Target, the immunity protein Imm1 from Amycolatopsis: MLNAELFIDAAHEHRLRLLAERVVEQLRVAGFAVPATATEAGGVEVEVKKMRYAPGVFLHWYVHPSWIRQVVGHTIAGESDHPDTLRFGAVEAAMEEALVKVVQALGFTAHHHEYPDWSGWEVRDPAEEQETP

Starting binder, a nanobody (VHH): QVQLVESGGGLVQAGGSLRLSCGASGTGFFVYSMGWYRQASGKQRELVASIRHSGTAHYADSVKGRFTISRDNAKNTVYLQMNSLKPEDTAVYYCKAVVYTLFGRDNYWGQGTQVTVSS

The two are predicted to dock like this:
Amino acid sequence: MLNAELFIDAAHEHRLRLLAERVVEQLRVAGFAVPATATEAGGVEVEVKKMRYAPGVFLHWYVHPSWIRQVVGHTIAGESDHPDTLRFGAVEAAMEEALVKVVQALGFTAHHHEYPDWSGWEVRDPAEEQETP
Amino acid sequence: QVQLVESGGGLVQAGGSLRLSCGASGTGFFVYSMGWYRQASGKQRELVASIRHSGTAHYADSVKGRFTISRDNAKNTVYLQMNSLKPEDTAVYYCKAVVYTLFGRDNYWGQGTQVTVSS
């Protein structure tokens, strides 16, 4: 059973969920696809993490899973240098960079995190951080 | 399904160098990223360096300029060149791979290799 000391309190979680909603709205206005499940549709995932050691709003870009299946298929066929695999890597890198730049242009800050279990870009709103608890 | 085998650890004098290797074996997967984490006695496991299939690499601040990560995509092998080693680099070094299969994305860890840097 998890206890409250493993997760942030409800008020903090609520603030993160409100931030996430603003981020999603502005990314959609900027032209990004932010579907309900990016791992199934491709596009941007905006995730609220509530673990006390690493809470925040995090972004990730996912290519459409059909492309992943093609890349895996090329690997199984012994074609690890296939042009689709090279394009996959280049496109993913470009889209991640674009996502970060657009989020910054929209007035948020972006901070890269690397943890043993996951990595991603944390987004913060400077205006919100200036508010006293 | 995916097995990671680290090698290259050992005892080395401060200021020395070591090169770690980690190979991913098995079939039916695409290795999206590989990397190295370390865990000193009594501490949490921390990132050392990671590298994507594309070549995009990330480093912990404590190793920048001293360690270099690289990968050979044809062999599904990642290397960590560790130069100018310090006693504080002493730890068990774990290889990590993020892979895609036809069934999704998954993480794999190696068993770890000890690096000991004597003063």

The site on Imm1 combined a largely hydrophobic helical surface (I68, V71, V72, I76, T85, L86 and F88), the acidic helix residues E92 and E96, and a strand and loop running from H112 to D117. The starting binder placed F30, Y100 and L102 on the hydrophobic surface, Y32 and R52 against the two glutamates, and framework residues along the strand and loop. Numbering is sequential along each chain and follows no antibody scheme.

Every structure and binding outcome described here was predicted by computation, and none was measured. Each mutant was built from, and compared with, the best design at that point, called the template.

## Mutant 1: Y100R, L102F

With Y100R and L102F in CDR3, the binder ranked worse. Y100 had rested against target I68, whereas the arginine lay along F88 and G89 and formed a salt bridge with E92. Binder position 102 moved from target R69 and V72 to V71. The whole binder shifted, taking its F30 away from target V71, V72 and T85, a loss the new salt bridge apparently did not offset.

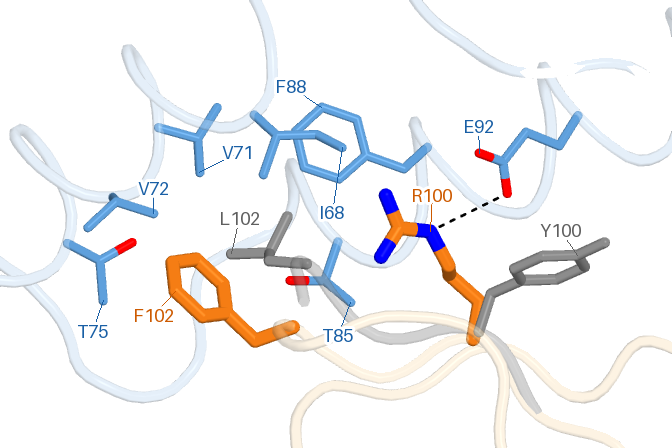
Y100R and L102F near target I68, V71, F88 and E92, with the old binder overlaid on the new pose (old side chains gray, new ones orange, target residues blue). The close-ups each come from a single predicted structure, whose polar contacts are dashed; only those that persist from model to model count as bonds in the text.

## Mutant 2: Y32N, L102G, N107F

The predicted effect of combining Y32N in CDR1 with L102G and N107F in CDR3 was negative. The asparagine kept a hydrogen bond to target E92 but lacked the tyrosine's packing against F88, and the glycine only grazed target V72. Although the phenylalanine reached target D117 and W118, the binder repositioned and its L47 and S50 lost target E114. Reduced packing on the helices was a plausible cause.

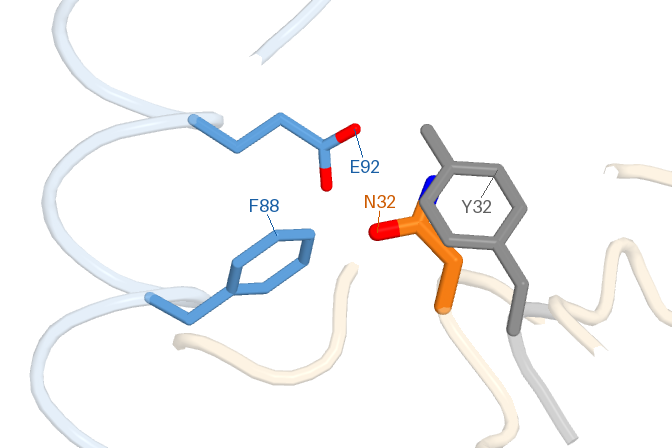
Y32N beside target F88 and E92.

## Mutant 3: L102A

On its own, L102A weakened predicted binding. The leucine had covered target R69 and V72, while alanine scarcely reached V72. With no contact lost elsewhere, this suggested that position 102 needed a side chain long enough to lie against the helix.

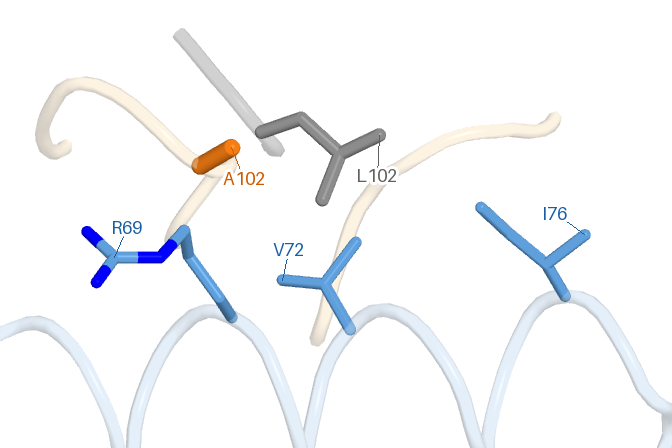
L102A with target R69, V72 and I76.

## Mutant 4: Y100F

The CDR3 swap Y100F ranked better and became the template. Both rings packed against target I68, so the contacts alone did not explain the gain. Removing the hydroxyl may have spared the cost of placing a polar group in hydrophobic surroundings.

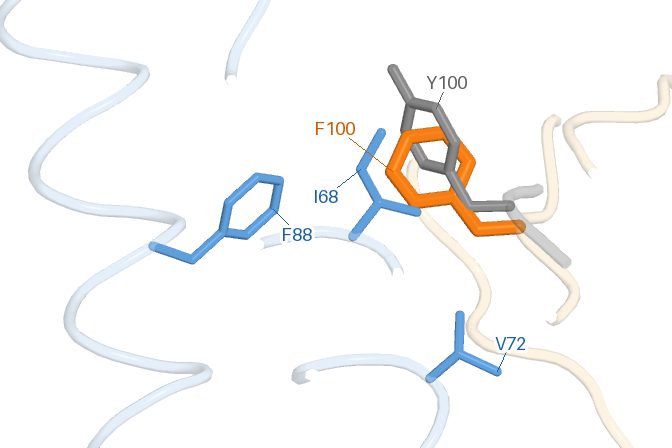
Y100F among target I68, V72 and F88.

## Mutant 5: Y32H

Y32H in CDR1 left the ranking essentially unchanged and was not kept. Like tyrosine, histidine lay against target F88 and E92 and hydrogen-bonded to the glutamate. Binder F100 also picked up target F88. Either polar ring seemed able to serve this boundary between hydrophobic and acidic surface.

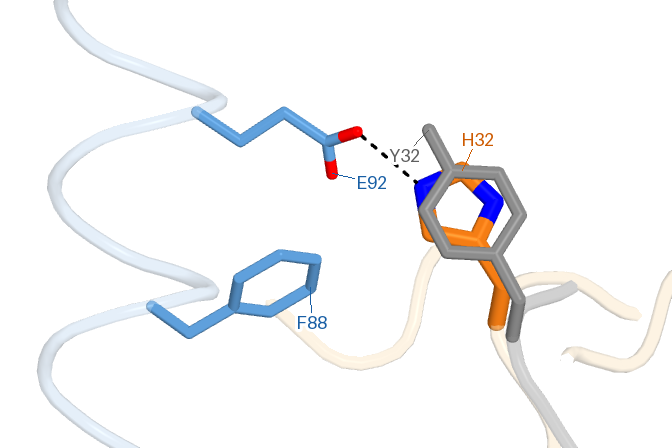
Y32H next to target F88 and E92.

## Mutant 6: Y32N, S54T, L102F

Together, Y32N, S54T and L102F, one in each CDR, were predicted to destabilize the complex. The asparagine only brushed target F88 and E92, without the tyrosine's hydrogen bond. The threonine stayed on target G89, and the phenylalanine added target R69 to the template leucine's contacts with V72 and I76. Elsewhere, binder S50 and H58 lost target E114 and H112, respectively. The missing ring at position 32 was a likely contributor, though it was not tested alone.

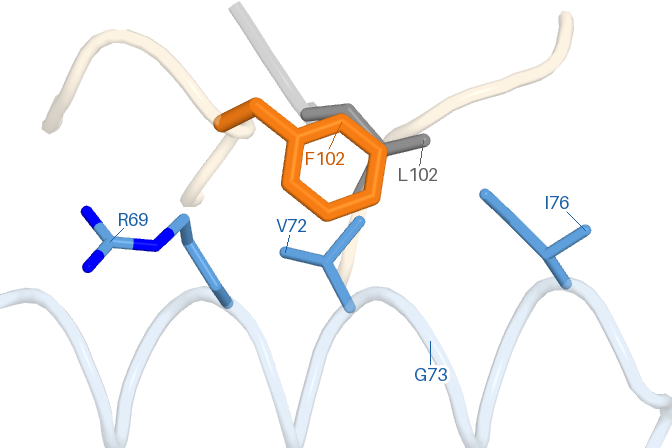
L102F alongside target R69, V72, G73 and I76.

## Mutant 7: Y32H, H53F

Pairing Y32H with the CDR2 swap H53F strengthened predicted binding, and both were carried forward. H53 had only skimmed target S80 and T85, whereas phenylalanine settled against T85 and L86. H32 preserved the tyrosine's interactions, while binder F100 gained target F88 and binder L102 regained R69. Because Y32H alone had been neutral, the benefit probably came from H53F and its added hydrophobic packing.

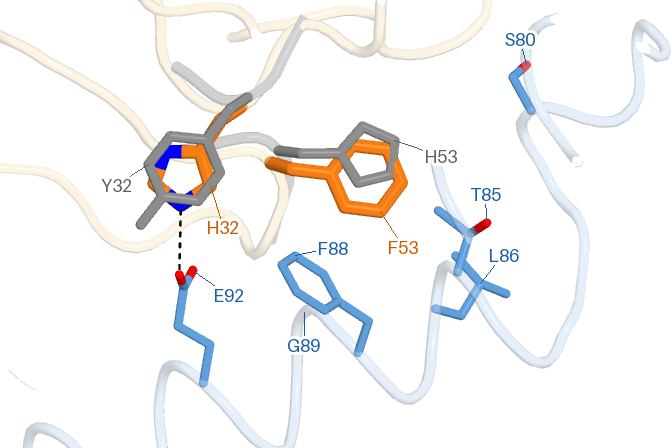
Y32H and H53F with target T85, L86, F88 and E92.

## Mutant 8: F30W, R52S, F100M

The mutant carrying F30W, R52S and F100M ranked far worse. In CDR1, F30 had sat among target V71, V72, T85 and F88; the bulkier tryptophan exchanged V72 and T85 for G89 and E92 as the pose changed. Serine gave up the CDR2 salt bridge to target E96, and methionine hardly reached target I68. New backbone hydrogen bonds from CDR1 to target T75 evidently did not compensate, but the damage could not be assigned to one swap.

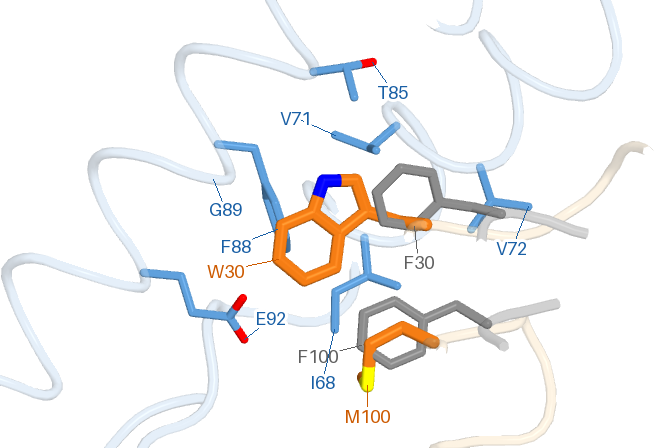
F30W and F100M near target I68, V71, V72, F88 and E92.

## Mutant 9: G28L, S54P, L102E

Predicted binding was much weaker after G28L, S54P and L102E. The new CDR1 leucine met target I76, but the proline left target G89, and the glutamate held no lasting contact where L102 had spanned target R69, V72 and I76. Binder Y37 also lost its hold on target Y115. A charge probably suited the hydrophobic helix face poorly, and proline may have constrained CDR2.

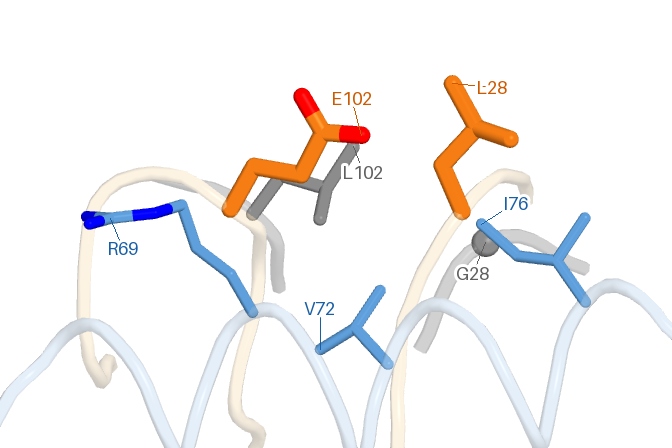
L102E and G28L around target R69, V72 and I76.

## Mutant 10: F100L, L102F

F100L with L102F made little difference to the ranking, so the template stood. The leucine retained target I68 but not F88, while the phenylalanine covered target R69, V72 and I76 and added G73. These CDR3 positions appeared to tolerate an exchange of large hydrophobic side chains, at least as a pair.

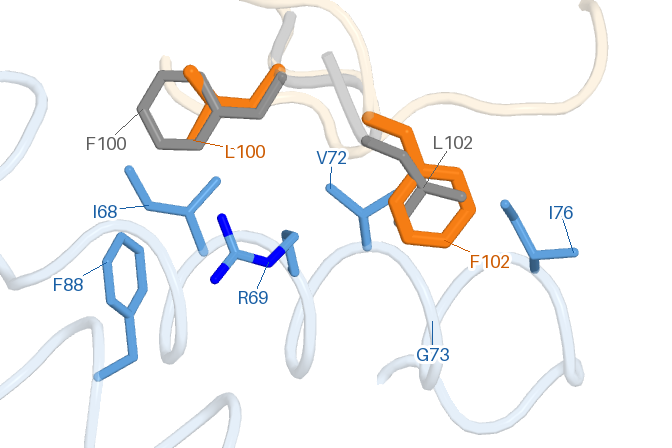
L102F and F100L with target I68, R69, V72, I76 and F88.

## Mutant 11: F29Y, F30I, T101V

The combination of F29Y, F30I and T101V had a strongly negative predicted effect. The isoleucine kept target V71, T85 and F88 but lost V72. Y29 gained a backbone hydrogen bond to target T75, and position 101 remained at the fringe of the interface. Binder H32, F53 and S54 came away from target F88, T85 and G89, respectively, suggesting that the F30 ring may have helped seat its neighbors.

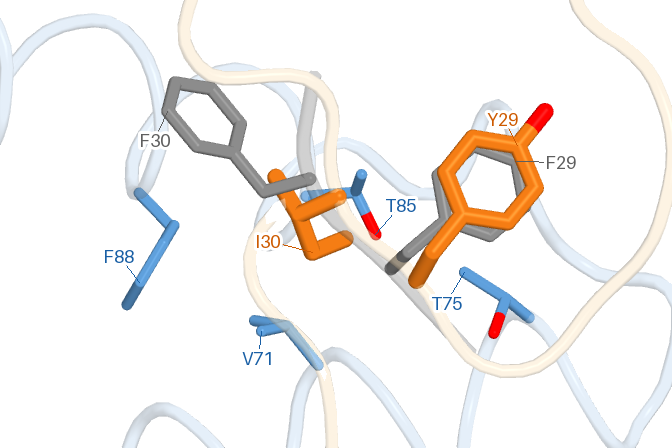
F30I and F29Y near target V71, T75, T85 and F88, with the old binder overlaid on the new pose.

## Mutant 12: R52T, H58Y, T101N

As a set, R52T, H58Y and T101N were expected to hurt binding. The threonine could not replace the arginine's salt bridge to target E96. The CDR2 tyrosine kept target H112 and added W121, while the asparagine made only glancing contact, as T101 had. Binder F30, H32 and F53 each lost some packing on the helices. Removing the positive charge was one reasonable explanation.

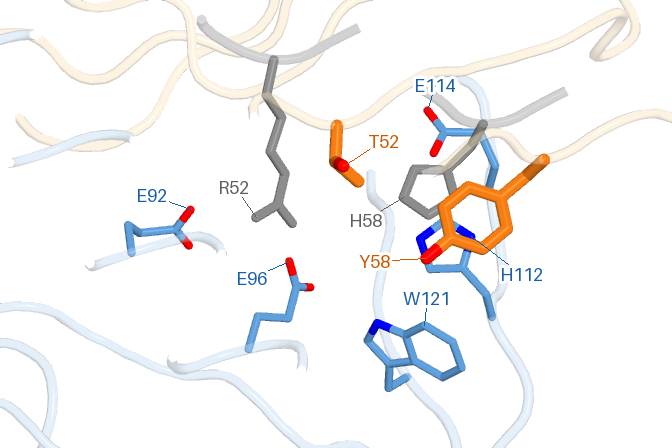
H58Y and R52T beside target E96, H112 and W121.

## Mutant 13: R52K, F103D, N107I

R52K, F103D and N107I were predicted to stabilize the complex, and all entered the template. Lysine preserved the salt bridge to target E96, and isoleucine packed against target D117, which the asparagine had only grazed. Position 103 in CDR3 had no persistent contact before or after. Binder H58 gained target W121, although F100 and L102 released target F88 and R69, respectively. The contributions of the swaps could not be separated.

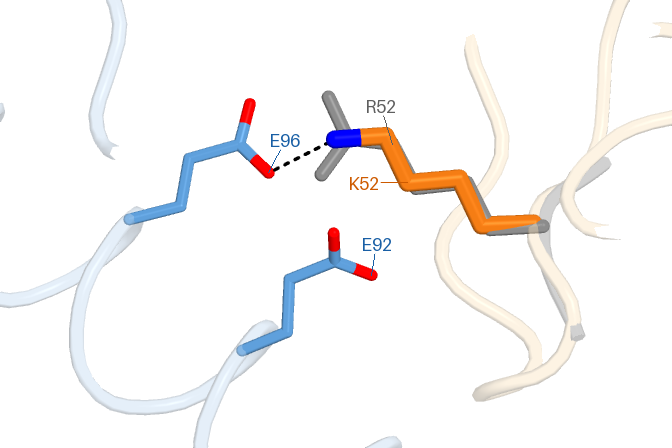
R52K with target E92 and E96.

## Mutant 14: F100D

The single swap F100D ranked worse. Aspartate still touched target I68, but binder F30, S54 and H58 lost target V72, G89 and W121, respectively. A carboxylate is costly to strip of water beside a hydrocarbon side chain, which could explain the result and agreed with the earlier preference for phenylalanine over tyrosine.

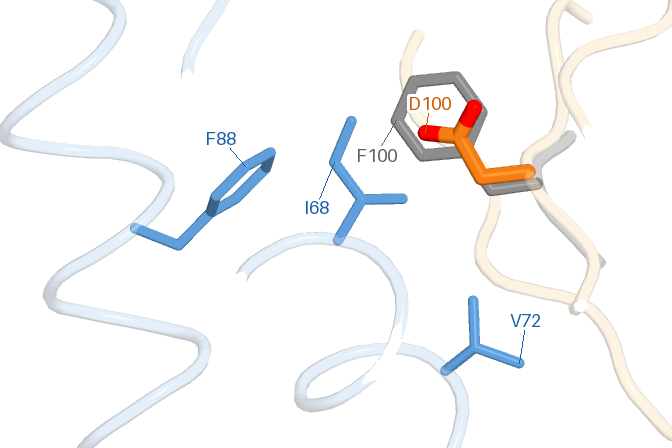
F100D among target I68, V72 and F88.

## Mutant 15: F30H, I107Y

F30H and I107Y together made predicted binding far weaker. The histidine held target V71 and V72 but no longer bridged to T85 and F88, and the tyrosine lost most of the isoleucine's contact with target D117. A smaller, polar ring probably fitted the hydrophobic site around position 30 poorly, although either swap could have contributed.

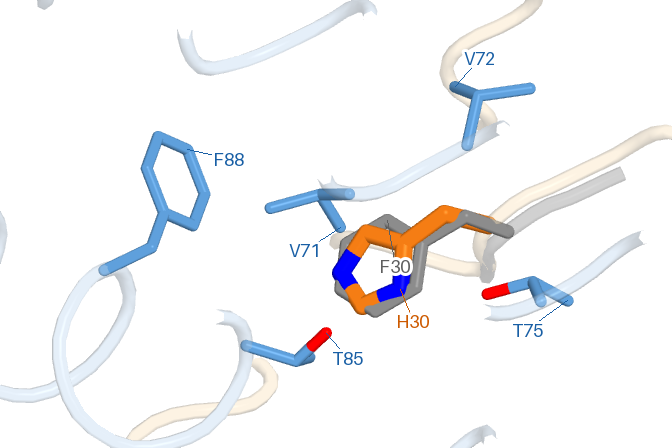
F30H amid target V71, V72, T75, T85 and F88.

## Mutant 16: G28T, F29Y, S54G

The predicted effect of G28T, F29Y and S54G was positive, and the swaps were kept. G28 and F29 had made only marginal contact. T28 now formed a backbone-to-backbone hydrogen bond with target I76, and Y29 lay against target V72 and I76. The glycine largely withdrew from target G89, while binder H58 gained a hydrogen bond to target E96. Closer seating of CDR1 was a plausible source of the gain, though no swap was isolated.

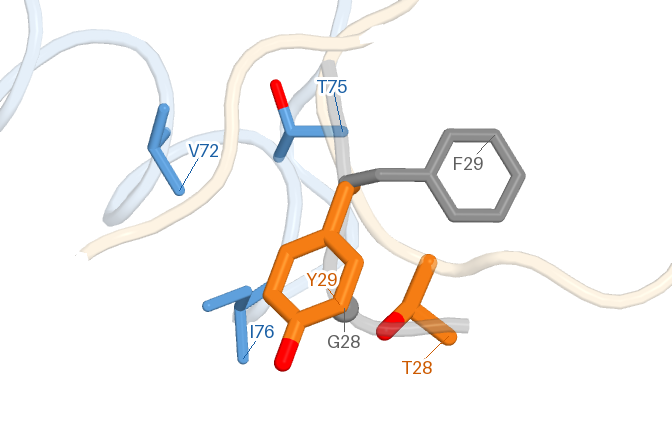
G28T and F29Y next to target V72, T75 and I76.

## The final design

Mutant 16 was the best overall, ranking far better than the starting binder, and its interface was predicted with confidence. It carried G28T, F29Y, Y32H, R52K, H53F, S54G, Y100F, F103D and N107I.

Final sequence: QVQLVESGGGLVQAGGSLRLSCGASGTTYFVHSMGWYRQASGKQRELVASIKFGGTAHYADSVKGRFTISRDNAKNTVYLQMNSLKPEDTAVYYCKAVVFTLDGRDIYWGQGTQVTVSS

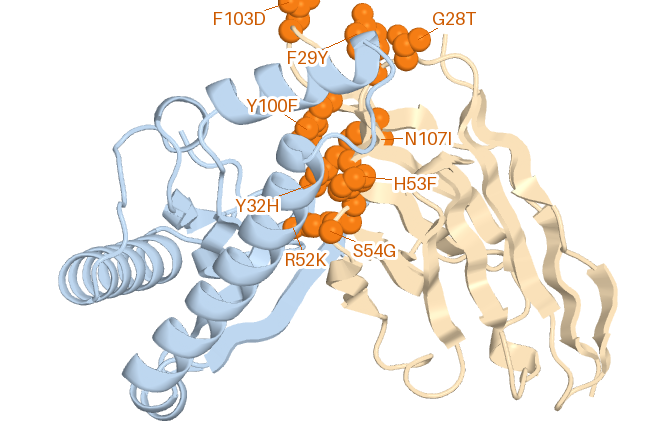
The whole final complex, with the target pale blue, the binder pale orange and side chains that differ from the start as orange spheres.

## What the predictions favored against Imm1

The predictions favored hydrophobic coverage of the target helices. Binder F30 sat among target V71, V72, T75, T85 and F88, supported by binder F53 on target T85 and L86. Phenylalanine or leucine at binder positions 100 and 102 covered target I68, V72 and I76, and binder T28 and Y29 extended the interface around I76.

The acidic surface favored a hydrogen-bonding ring, tyrosine or histidine, at binder position 32 for target E92, and lysine or arginine at position 52 for target E96. Binder H58 linked that glutamate to target H112 and W121. Binder Y37, L47, S50, K96 and W109 engaged target E114 through P116, but were never varied.

The clearest things to avoid were shortening L102 and placing a negative charge at position 100, since each ranked worse alone. Every mutant that replaced F30, removed the positive charge at position 52 or put asparagine at position 32 also ranked worse, although those swaps always came with others.